# Antibody mutations against a TonB C-terminal domain-containing protein

The target is a TonB C-terminal domain-containing protein from Microvirga.

Target sequence (residues named without a prefix): MPEGIQGVVRPNSKAGRVLHINTLREVFQALQACWHPPGGSGYSGQEITLRLSFKRNGEVLGKPRITYYKPGTQGEQRESFTRSVREAFERCTPFPFTESFGAAIAGRIFSFRFVDAQPM

Starting antibody Fv (heavy chain H: and light chain L:, each numbered sequentially): VH: EVQLQQSGTVLARPGTSVKMSCKASGYTFTDGSMHWVKQRPGQGLEWIGSIDIEKGKTNYKQKFKGKAKLTAVTSASTAYMEVNSLTNEDSAVYYCTREADFHTMDYWGQGTLVTVSA VL: DIQMTQTTSSLSASLGDRVTIGCRASQDISDDRNWYQQKPDGAVRLLIYYLNKLQSGVPSRFSGSGSGTHFSLTISNLEQEDIGTYFCHQDLTSTETFGSGTKLEIK

The predicted pose of the binder on its target:
């Protein structure tokens, strides 16, 4: 069964705050701005894939679930990585969905790959 | 390695309370929740409730509200459950088990046997 | 609360058999379906999470499947160490629930 809406979330220190979300691209932009991976200025190499849905109003619907984990190269603890992701959602949800966008995506499944690795 | 070490066997009288402990090691204690599960002799597993370790927020199965109290001391990496007003129905093995963020209960303690008798 | 039904309370099988243990939820619980094994000494471990994902350290002869309100645990090539009681579990809702368990005996 194919996962619903899929995309990659990478750290982006230059990402600006998104005031209104009306497109799928803006969801990913908002989440990139919210996510602060653990550690200093380097990349850990860790990745998780997180499956979740949103309510019409931008709150997370139900419990997000990890469907894949890739460990880092330096013995980094998974828990600090997953905590950083949890904090991103706590910090930035409810997402500011427009009424029409919220209605269109409510309950739909997203599969987010949180990747703390240097872009190719 | 994740480990949950539970306190030892308790022999208690009806009407008293018991407070049992679950000491965690091998992970960051504040990252996730601690769950508690009851098993009466010859019976299945019964979920009691959970505590979000960082925020202290608790959820209880309805029958355990007011009966069980979940707490945690983060500086000691220890979760606690207190069961009050003990009766014979509270004689059971009680397990603690952790839920990592975005996962399910993946590591279990060895269980604490509570026996309530006159 | 969501009811989790394991109709088979006890199951007897031979070494090497393929065994399937079923569970039915009182409503659709998405993929929030897990399986736990309790050994005769009381030790409990997670086998399968999120419907069909194998927990680290669990042999690949264990697998999960299902859809709607029905799901199952399959043990291929049954081994002596697989003796124990198997519980289905749901964690979709804030009040989590277990099935009543299926005791697996080998003879």
């Amino acid at each position: 069964m194919p996962e619903g809406i899929q995309g990659v979330v990478r750290p982006n220190s230059k990402a600006g705050r998104v005031l209104h979300i009306n497109t799928l691209r803006e969801v990913f932009q908002a989440l990139q701005a919210c996510w602060h991976p653990p550690g200093g200025s380097g990349y850990s190499g860790q990745e998780i894939t997180l499956r979740l849905s949103f309510k019409r109003n931008g709150e997370v619907l139900g419990k997000p679930r990890i469907t894949y984990y890739k460990p880092g190269t330096q013995g980094e603890q998974r828990e600090s990585f997953t905590r950083s992701v949890r904090e991103a959602f706590e910090r930035c949800t409810p997402f500011p969905f427009t009424e029409s966008f919220g209605a269109a995506i409510a309950g739909r499944i997203f599969s987010f790959r949180f990747v703390d690795a240097q872009p190719m | 390695e994740v480990q949950l070490q539970q306190s030892g066997t308790v022999l208690a009288r009806p009407g008293t309370s018991v407070k049992m402990s679950c000491k965690a090691s091998g992970y960051t204690f504040t990252d996730g929740s601690m769950h508690w599960v009851k098993q009466r002799p010859g019976q299945g597993l019964e979920w009691i409730g959970s505590i979000d370790i960082e925020k202290g927020k608790t959820n209880y199965k309805q029958k355990f509200k007011g009966k069980a109290k979940l707490t945690a001391v983060t500086s000691a990496s220890t979760a606690y459950m207190e069961v009050n007003s003990l009766t014979n129905e509270d004689s059971a093995v009680y397990y603690c088990t952790r839920e990592a963020d975005f996962h399910t209960m993946d590591y279990w303690g060895q269980g604490t046997l509570v026996t309530v008798s006159a | 609360d969501i009811q989790m039904t394991q109709t088979t309370s006890s199951l007897s099988a031979s070494l090497g058999d393929r065994v399937t243990i079923g569970c039915r939820a009182s409503q659709d619980i998405s993929d929030d379906r897990n399986w736990y094994q309790q050994k005769p000494d009381g030790a409990v471990r997670l086998l399968i999470y999120y419907l069909n994902k194998l927990q680290s350290g669990v042999p690949s002869r264990f697998s999960g499947s299902g859809s709607g309100t029905h799901f199952s645990l399959t043990i291929s090539n049954l081994e002596q160490e697989d003796i124990g009681t198997y519980f289905c579990h749901q964690d979709l809702t804030s009040t989590e629930t277990f099935g009543s368990g299926t005791k697996l005996e080998i003879k």

All structures and binding effects here are predictions from assessing computer-modelled interfaces, not measurements.

## CDR-H2 and the light chain

What happens with aspartate in place of H:Glu54, arginine in place of H:Lys55 and histidine in place of L:Tyr50? By the model, this design is about as likely to bind as the starting one, which remains the working design. The salt bridge from H:54 moves from Arg86 to Arg83, while H:Arg55 pairs with Glu90 but lies near the like-charged Arg86. L:His50 keeps tyrosine's packing on Arg65, loses Arg51 and Thr67, and hydrogen-bonds to the Ile66 backbone. Gains and losses may cancel.

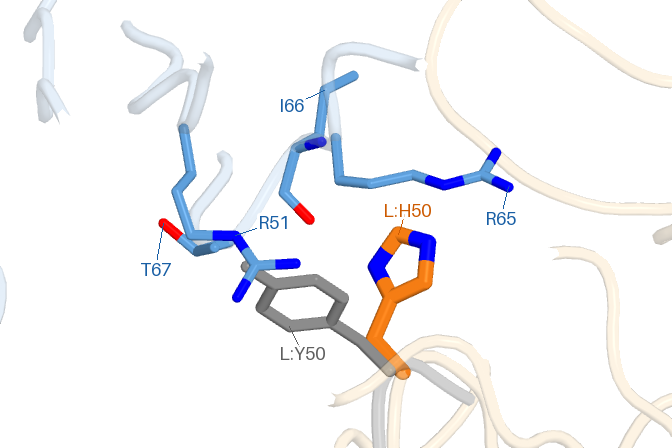
Histidine (orange) in place of L:Tyr50 (gray), with target residues Arg51, Arg65, Ile66 and Thr67 in blue. The close-ups each come from a single predicted structure, whose polar contacts are dashed; the text counts only contacts that most of the models share.

How about alanine in place of L:Ser30 and tyrosine in place of L:Asp91? The model finds binding less likely and cannot place the antibody reliably. L:Ser30 only grazes Arg51, whereas L:Asp91 holds Arg65 through a salt bridge and a backbone hydrogen bond. Losing that charge is a plausible cause, though the mutations are not separated.

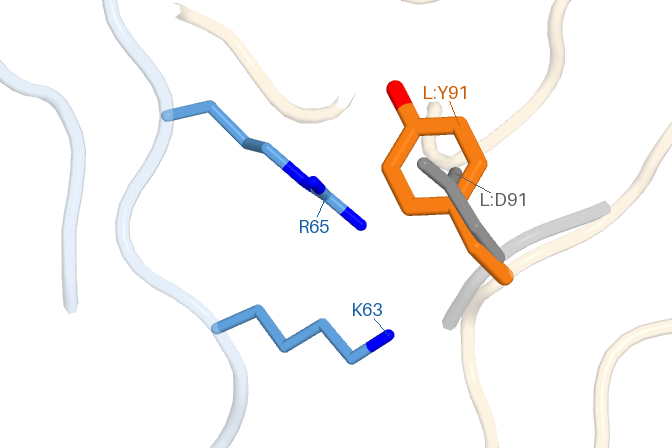
Tyrosine in place of L:Asp91 near Lys63 and Arg65, overlaid on the earlier pose.

## The heavy-chain loops across strand and helix

What follows from serine in place of H:Phe102, with glutamate in place of both L:Asp31 and L:Asp91? This design is far less likely to bind, by the model, and has no dependable pose. H:Phe102 packs against Leu50, Pro64, Arg65 and Ile66, and against Thr82, Val85 and Arg86 on the helix. Serine is probably too small and polar for this partly hydrophobic site, although lengthening the acid that holds Arg65 could also contribute.

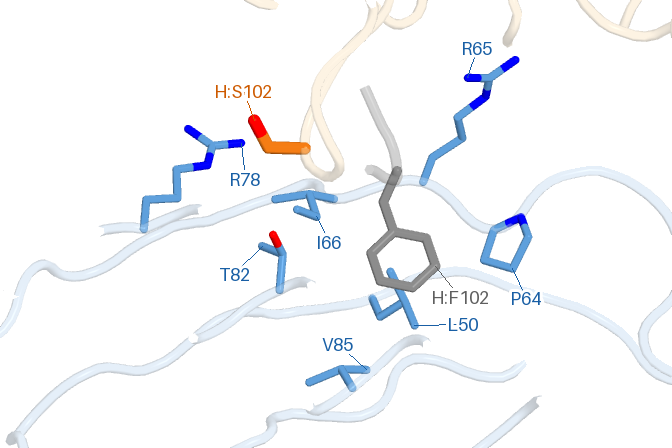
Serine in place of H:Phe102 among Leu50, Ile66, Thr82 and Val85, overlaid on the earlier pose.

Suppose we put glutamate in place of H:Asp31, isoleucine in place of H:Met105 and glutamine in place of L:Ser30? The model rates this more likely to bind, and all three mutations enter the working design. H:Asp31 forms salt bridges with Arg83 and Arg86; the longer glutamate instead lies along Glu79, Ser80 and Arg83 and hydrogen-bonds to Ser80. H:Asp52 now pairs with Arg86, replacing H:Glu54, and H:Asp101 gains Arg83. Neither H:Ile105 nor L:Gln30 makes a lasting contact, but the credit cannot be divided.

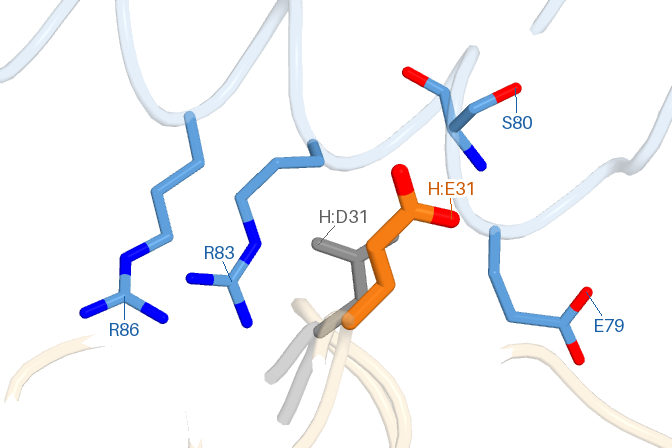
Glutamate in place of H:Asp31 beside Glu79, Ser80, Arg83 and Arg86.

What comes of lysine in place of H:Gly32, leucine in place of H:Phe102 and glutamate in place of L:Asp31? Predicted binding becomes far less likely, with no trustworthy pose. Leucine is hydrophobic but lacks the broad, flat ring, and lysine adds bulk and positive charge where glycine skims Arg83. Either could be responsible, and L:Glu31, near Arg51, cannot be excluded.

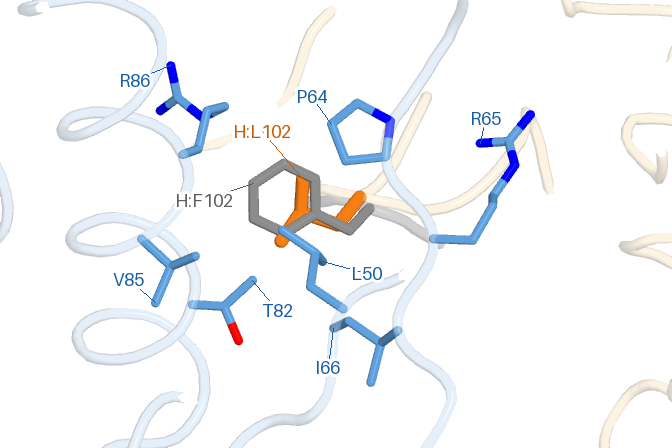
Leucine in place of H:Phe102 among Leu50, Pro64, Ile66 and Val85.

What does tyrosine in place of H:His103 do? It makes the antibody more likely to bind, by the model, and joins the working design. Histidine offers only a backbone hydrogen bond to Arg65. Tyrosine keeps this, packs on Ile66 and Arg78, and hydrogen-bonds to Arg78, so the larger ring seems to span strand and helix. At Lys63, backbone hydrogen bonds from L:Asp91 and L:Thr93 replace a salt bridge from H:Glu99.

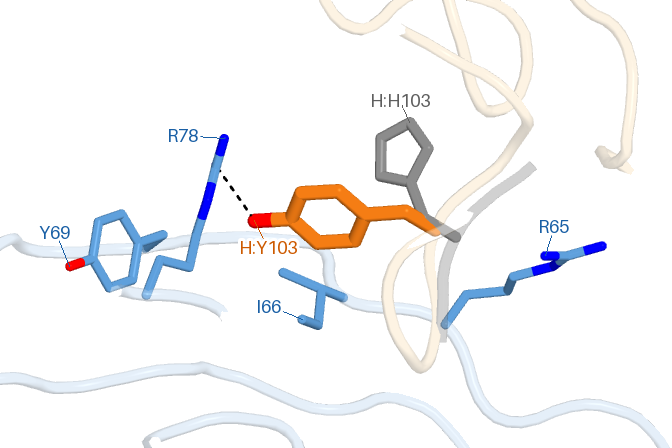
Tyrosine in place of H:His103 with Arg65, Ile66, Tyr69 and Arg78.

And tryptophan in place of H:Asp101? The model judges this design less likely to bind. Both residues pack on Arg83 and Arg86, but only aspartate forms salt bridges with them. H:Glu31 picks up Arg83 while losing its hydrogen bonds to Ser80. Packing alone apparently cannot replace a negative charge between these arginines.

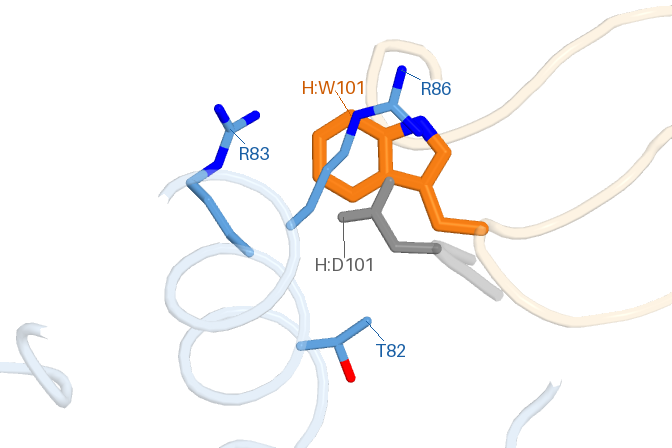
Tryptophan in place of H:Asp101 near Thr82, Arg83 and Arg86.

How does asparagine in place of H:Tyr103 fare? Binding is far less likely in the model. Asparagine still hydrogen-bonds to Arg78, but the packing on Ile66 and Arg78 disappears, as does the backbone bond to Arg65. A polar contact with Arg78 therefore seems insufficient without the ring.

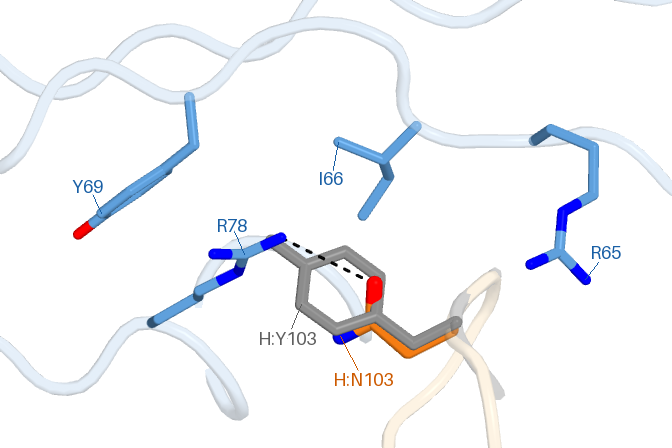
Asparagine in place of H:Tyr103 with Arg65, Ile66 and Arg78.

What about lysine in place of H:Phe102? By the model, the design is far less likely to bind, and its position on the target is uncertain. This lone mutation shows that the position matters in itself. Lysine removes the ring and would probably bring a positive charge among Leu50, Ile66 and Val85, with arginines close by.

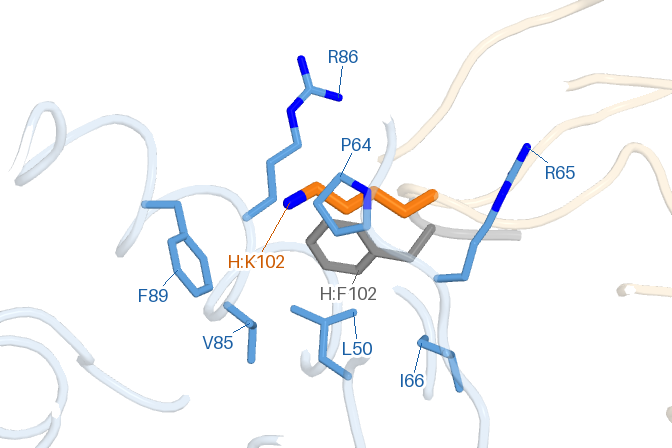
Lysine in place of H:Phe102 among Leu50, Ile66, Val85 and Phe89, overlaid on the earlier pose.

What is the effect of lysine in place of H:Tyr103? The model makes binding far less likely. The backbone hydrogen bond to Arg65 survives, but the contacts with Ile66 and Arg78 do not. A flexible, positive side chain appears to be a poor substitute for a ring beside an arginine.

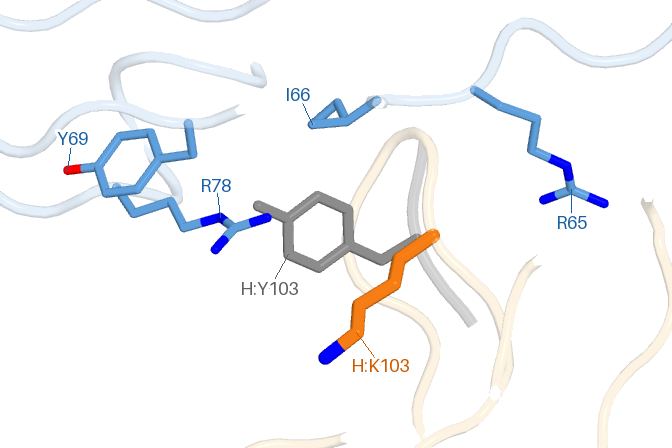
Lysine in place of H:Tyr103 with Arg65, Ile66 and Arg78.

## CDR-H1 and CDR-H3 along the helix

What results from leucine in place of H:Glu31 and serine in place of H:Thr104? This design is more likely to bind, by the model, so the working design takes both mutations. Leucine keeps the packing on Glu79, Ser80 and Arg83 without the hydrogen bonds to Ser80, and serine, like threonine, only brushes Arg65. The contacts do not explain the gain. Removing an acid beside Glu79 may help, but neither mutation is tested alone.

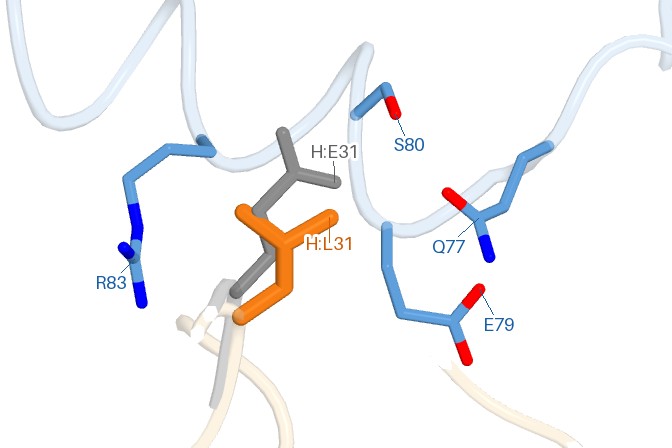
Leucine in place of H:Glu31 against Gln77, Glu79, Ser80 and Arg83.

What if we combine aspartate in place of H:Leu31 with tryptophan in place of H:Asp101? The pair leaves the antibody less likely to bind in the model. H:Asp31 forms a salt bridge with Arg83 but gives up leucine's packing, while H:Trp101 rests on Arg83 and Arg86 without pairing with their charges. H:Thr28 and H:Thr30 also lose hydrogen bonds to Gln77 and Arg83. Since tryptophan is unfavorable alone, the cost of aspartate is unclear.

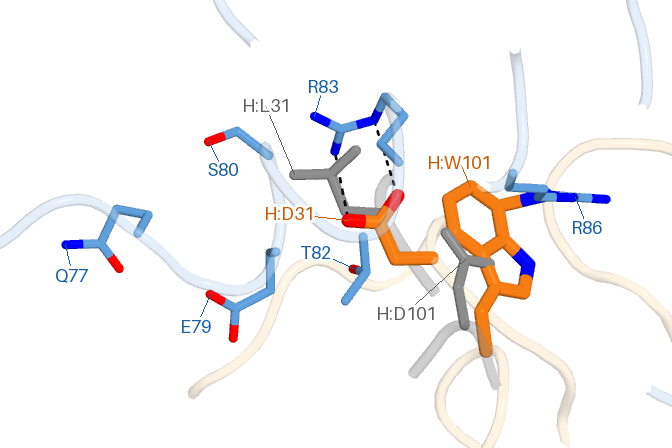
Tryptophan in place of H:Asp101 and aspartate in place of H:Leu31, with Glu79, Ser80, Arg83 and Arg86.

How does lysine in place of H:Tyr103 behave now that H:Leu31 and H:Ser104 are present? Again the model finds it far less likely to bind. The packing on Ile66 and Arg78 is lost, and here the lysine's charge sits close to Arg78, suggesting repulsion. The light chain also loses its backbone hydrogen bonds to Lys63.

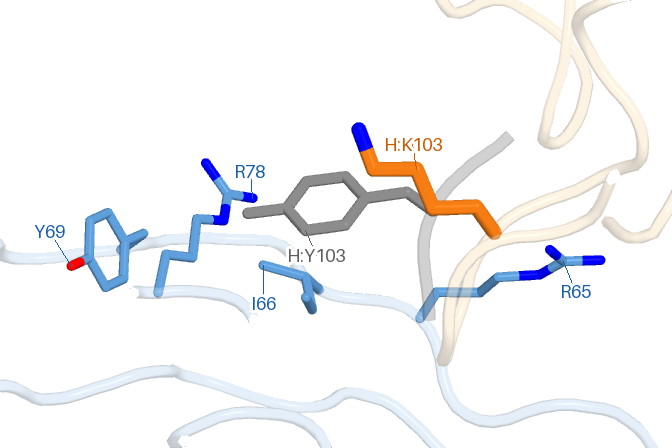
Lysine in place of H:Tyr103 near Arg65, Ile66, Tyr69 and Arg78.

What happens when tyrosine in place of L:Leu51 accompanies aspartate in place of H:Leu31 and tryptophan in place of H:Asp101? Compared with the working design, modelled binding is less likely. The heavy-chain mutations exchange the same contacts as before, and H:Arg98 loses its salt bridge to Glu79. L:Leu51 has no stable target contact, and tyrosine only grazes Met1, apparently too little to compensate.

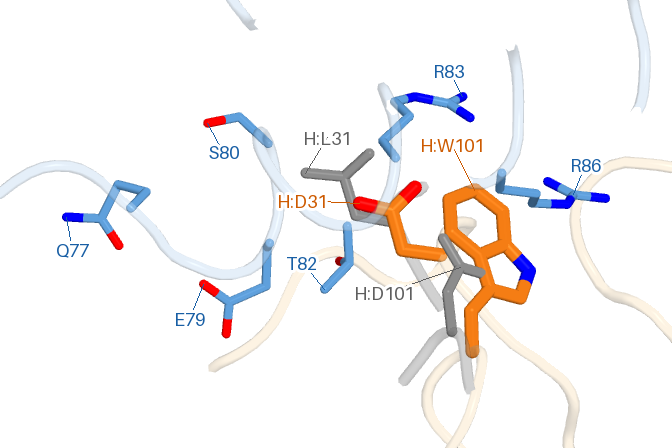
Tryptophan in place of H:Asp101 and aspartate in place of H:Leu31, beside Gln77, Glu79, Arg83 and Arg86.

## CDR-L3, CDR-H3 and CDR-H2

What does tryptophan in place of L:Leu92 bring? By the model, binding is about equally likely, so the working design keeps leucine. Leucine lightly touches Lys63 and Arg65, whereas tryptophan packs on Gly62, and L:Asp31 gains a salt bridge to Arg51. This position seems to tolerate bulk without benefiting from it.

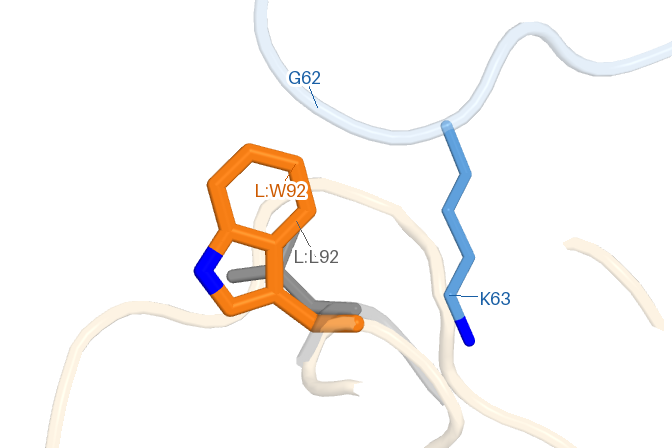
Tryptophan in place of L:Leu92 near Gly62 and Lys63.

How does the antibody respond to histidine in place of H:Phe102? It is far less likely to bind, according to the model, which settles on no reliable pose. Histidine is aromatic but smaller and more polar. Together with the other replacements, this suggests that the site needs a ring that is also large and nonpolar.

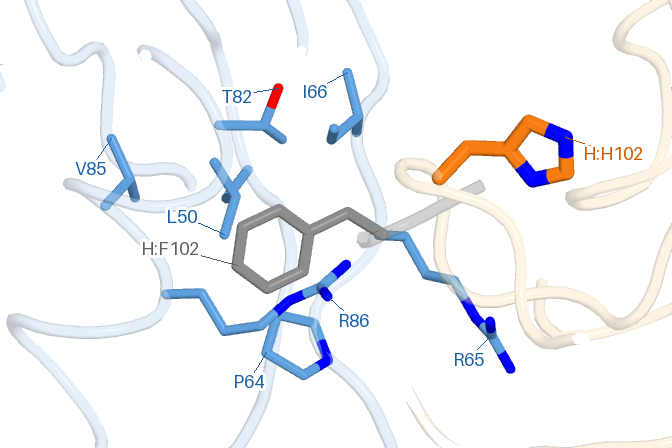
Histidine in place of H:Phe102 among Leu50, Pro64, Ile66 and Val85.

What changes with asparagine in place of H:Asp52? The model rates this design less likely to bind. Asparagine is similar in shape but neutral, and the salt bridge to Arg86 gives way to no lasting contact. H:Glu54 pairs with Arg86 instead, yet the outcome suggests that the charge at H:52 still matters.

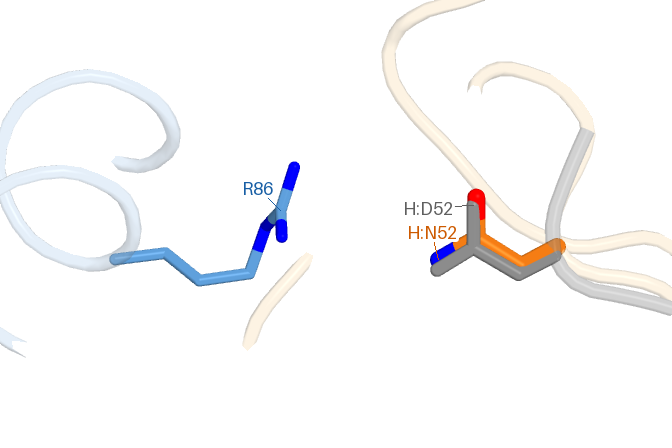
Asparagine in place of H:Asp52 near Arg86.

## The whole interface

The best design carries H:Leu31, H:Tyr103, H:Ser104, H:Ile105 and L:Gln30. By the model, it is far more likely to bind than the starting antibody, though its interface is predicted with only moderate confidence.

Its sequence: VH: EVQLQQSGTVLARPGTSVKMSCKASGYTFTLGSMHWVKQRPGQGLEWIGSIDIEKGKTNYKQKFKGKAKLTAVTSASTAYMEVNSLTNEDSAVYYCTREADFYSIDYWGQGTLVTVSA VL: DIQMTQTTSSLSASLGDRVTIGCRASQDIQDDRNWYQQKPDGAVRLLIYYLNKLQSGVPSRFSGSGSGTHFSLTISNLEQEDIGTYFCHQDLTSTETFGSGTKLEIK

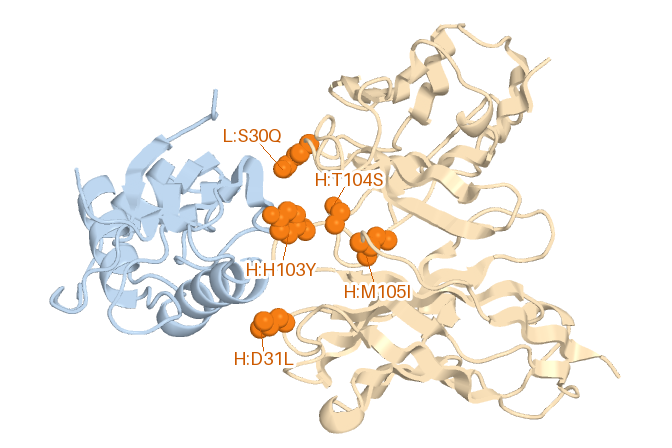
The final complex, target pale blue and antibody pale orange, with side chains that differ from the start as orange spheres.

Above all, the predictions favor neighboring aromatic residues in CDR-H3. Phenylalanine at H:102 sits among Leu50, Pro64, Ile66, Thr82 and Val85, while tyrosine at H:103 packs on Ile66 and Arg78 and hydrogen-bonds to Arg78. Both also make backbone hydrogen bonds to the Arg65–Ile66 strand.

Around them, the predictions favor acids facing the target's arginines: H:Asp101 for Arg83 and Arg86, H:Asp52 for Arg86 and, on less direct evidence, L:Asp91 for Arg65. At H:31, a side chain that packs along Glu79, Ser80 and Arg83 appears suitable, although it is never changed alone.

The predictions argue against smaller, polar or positive side chains at H:102 and H:103, and against removing the negative charge at H:52 or H:101. Extra bulk at L:92 brings no predicted gain.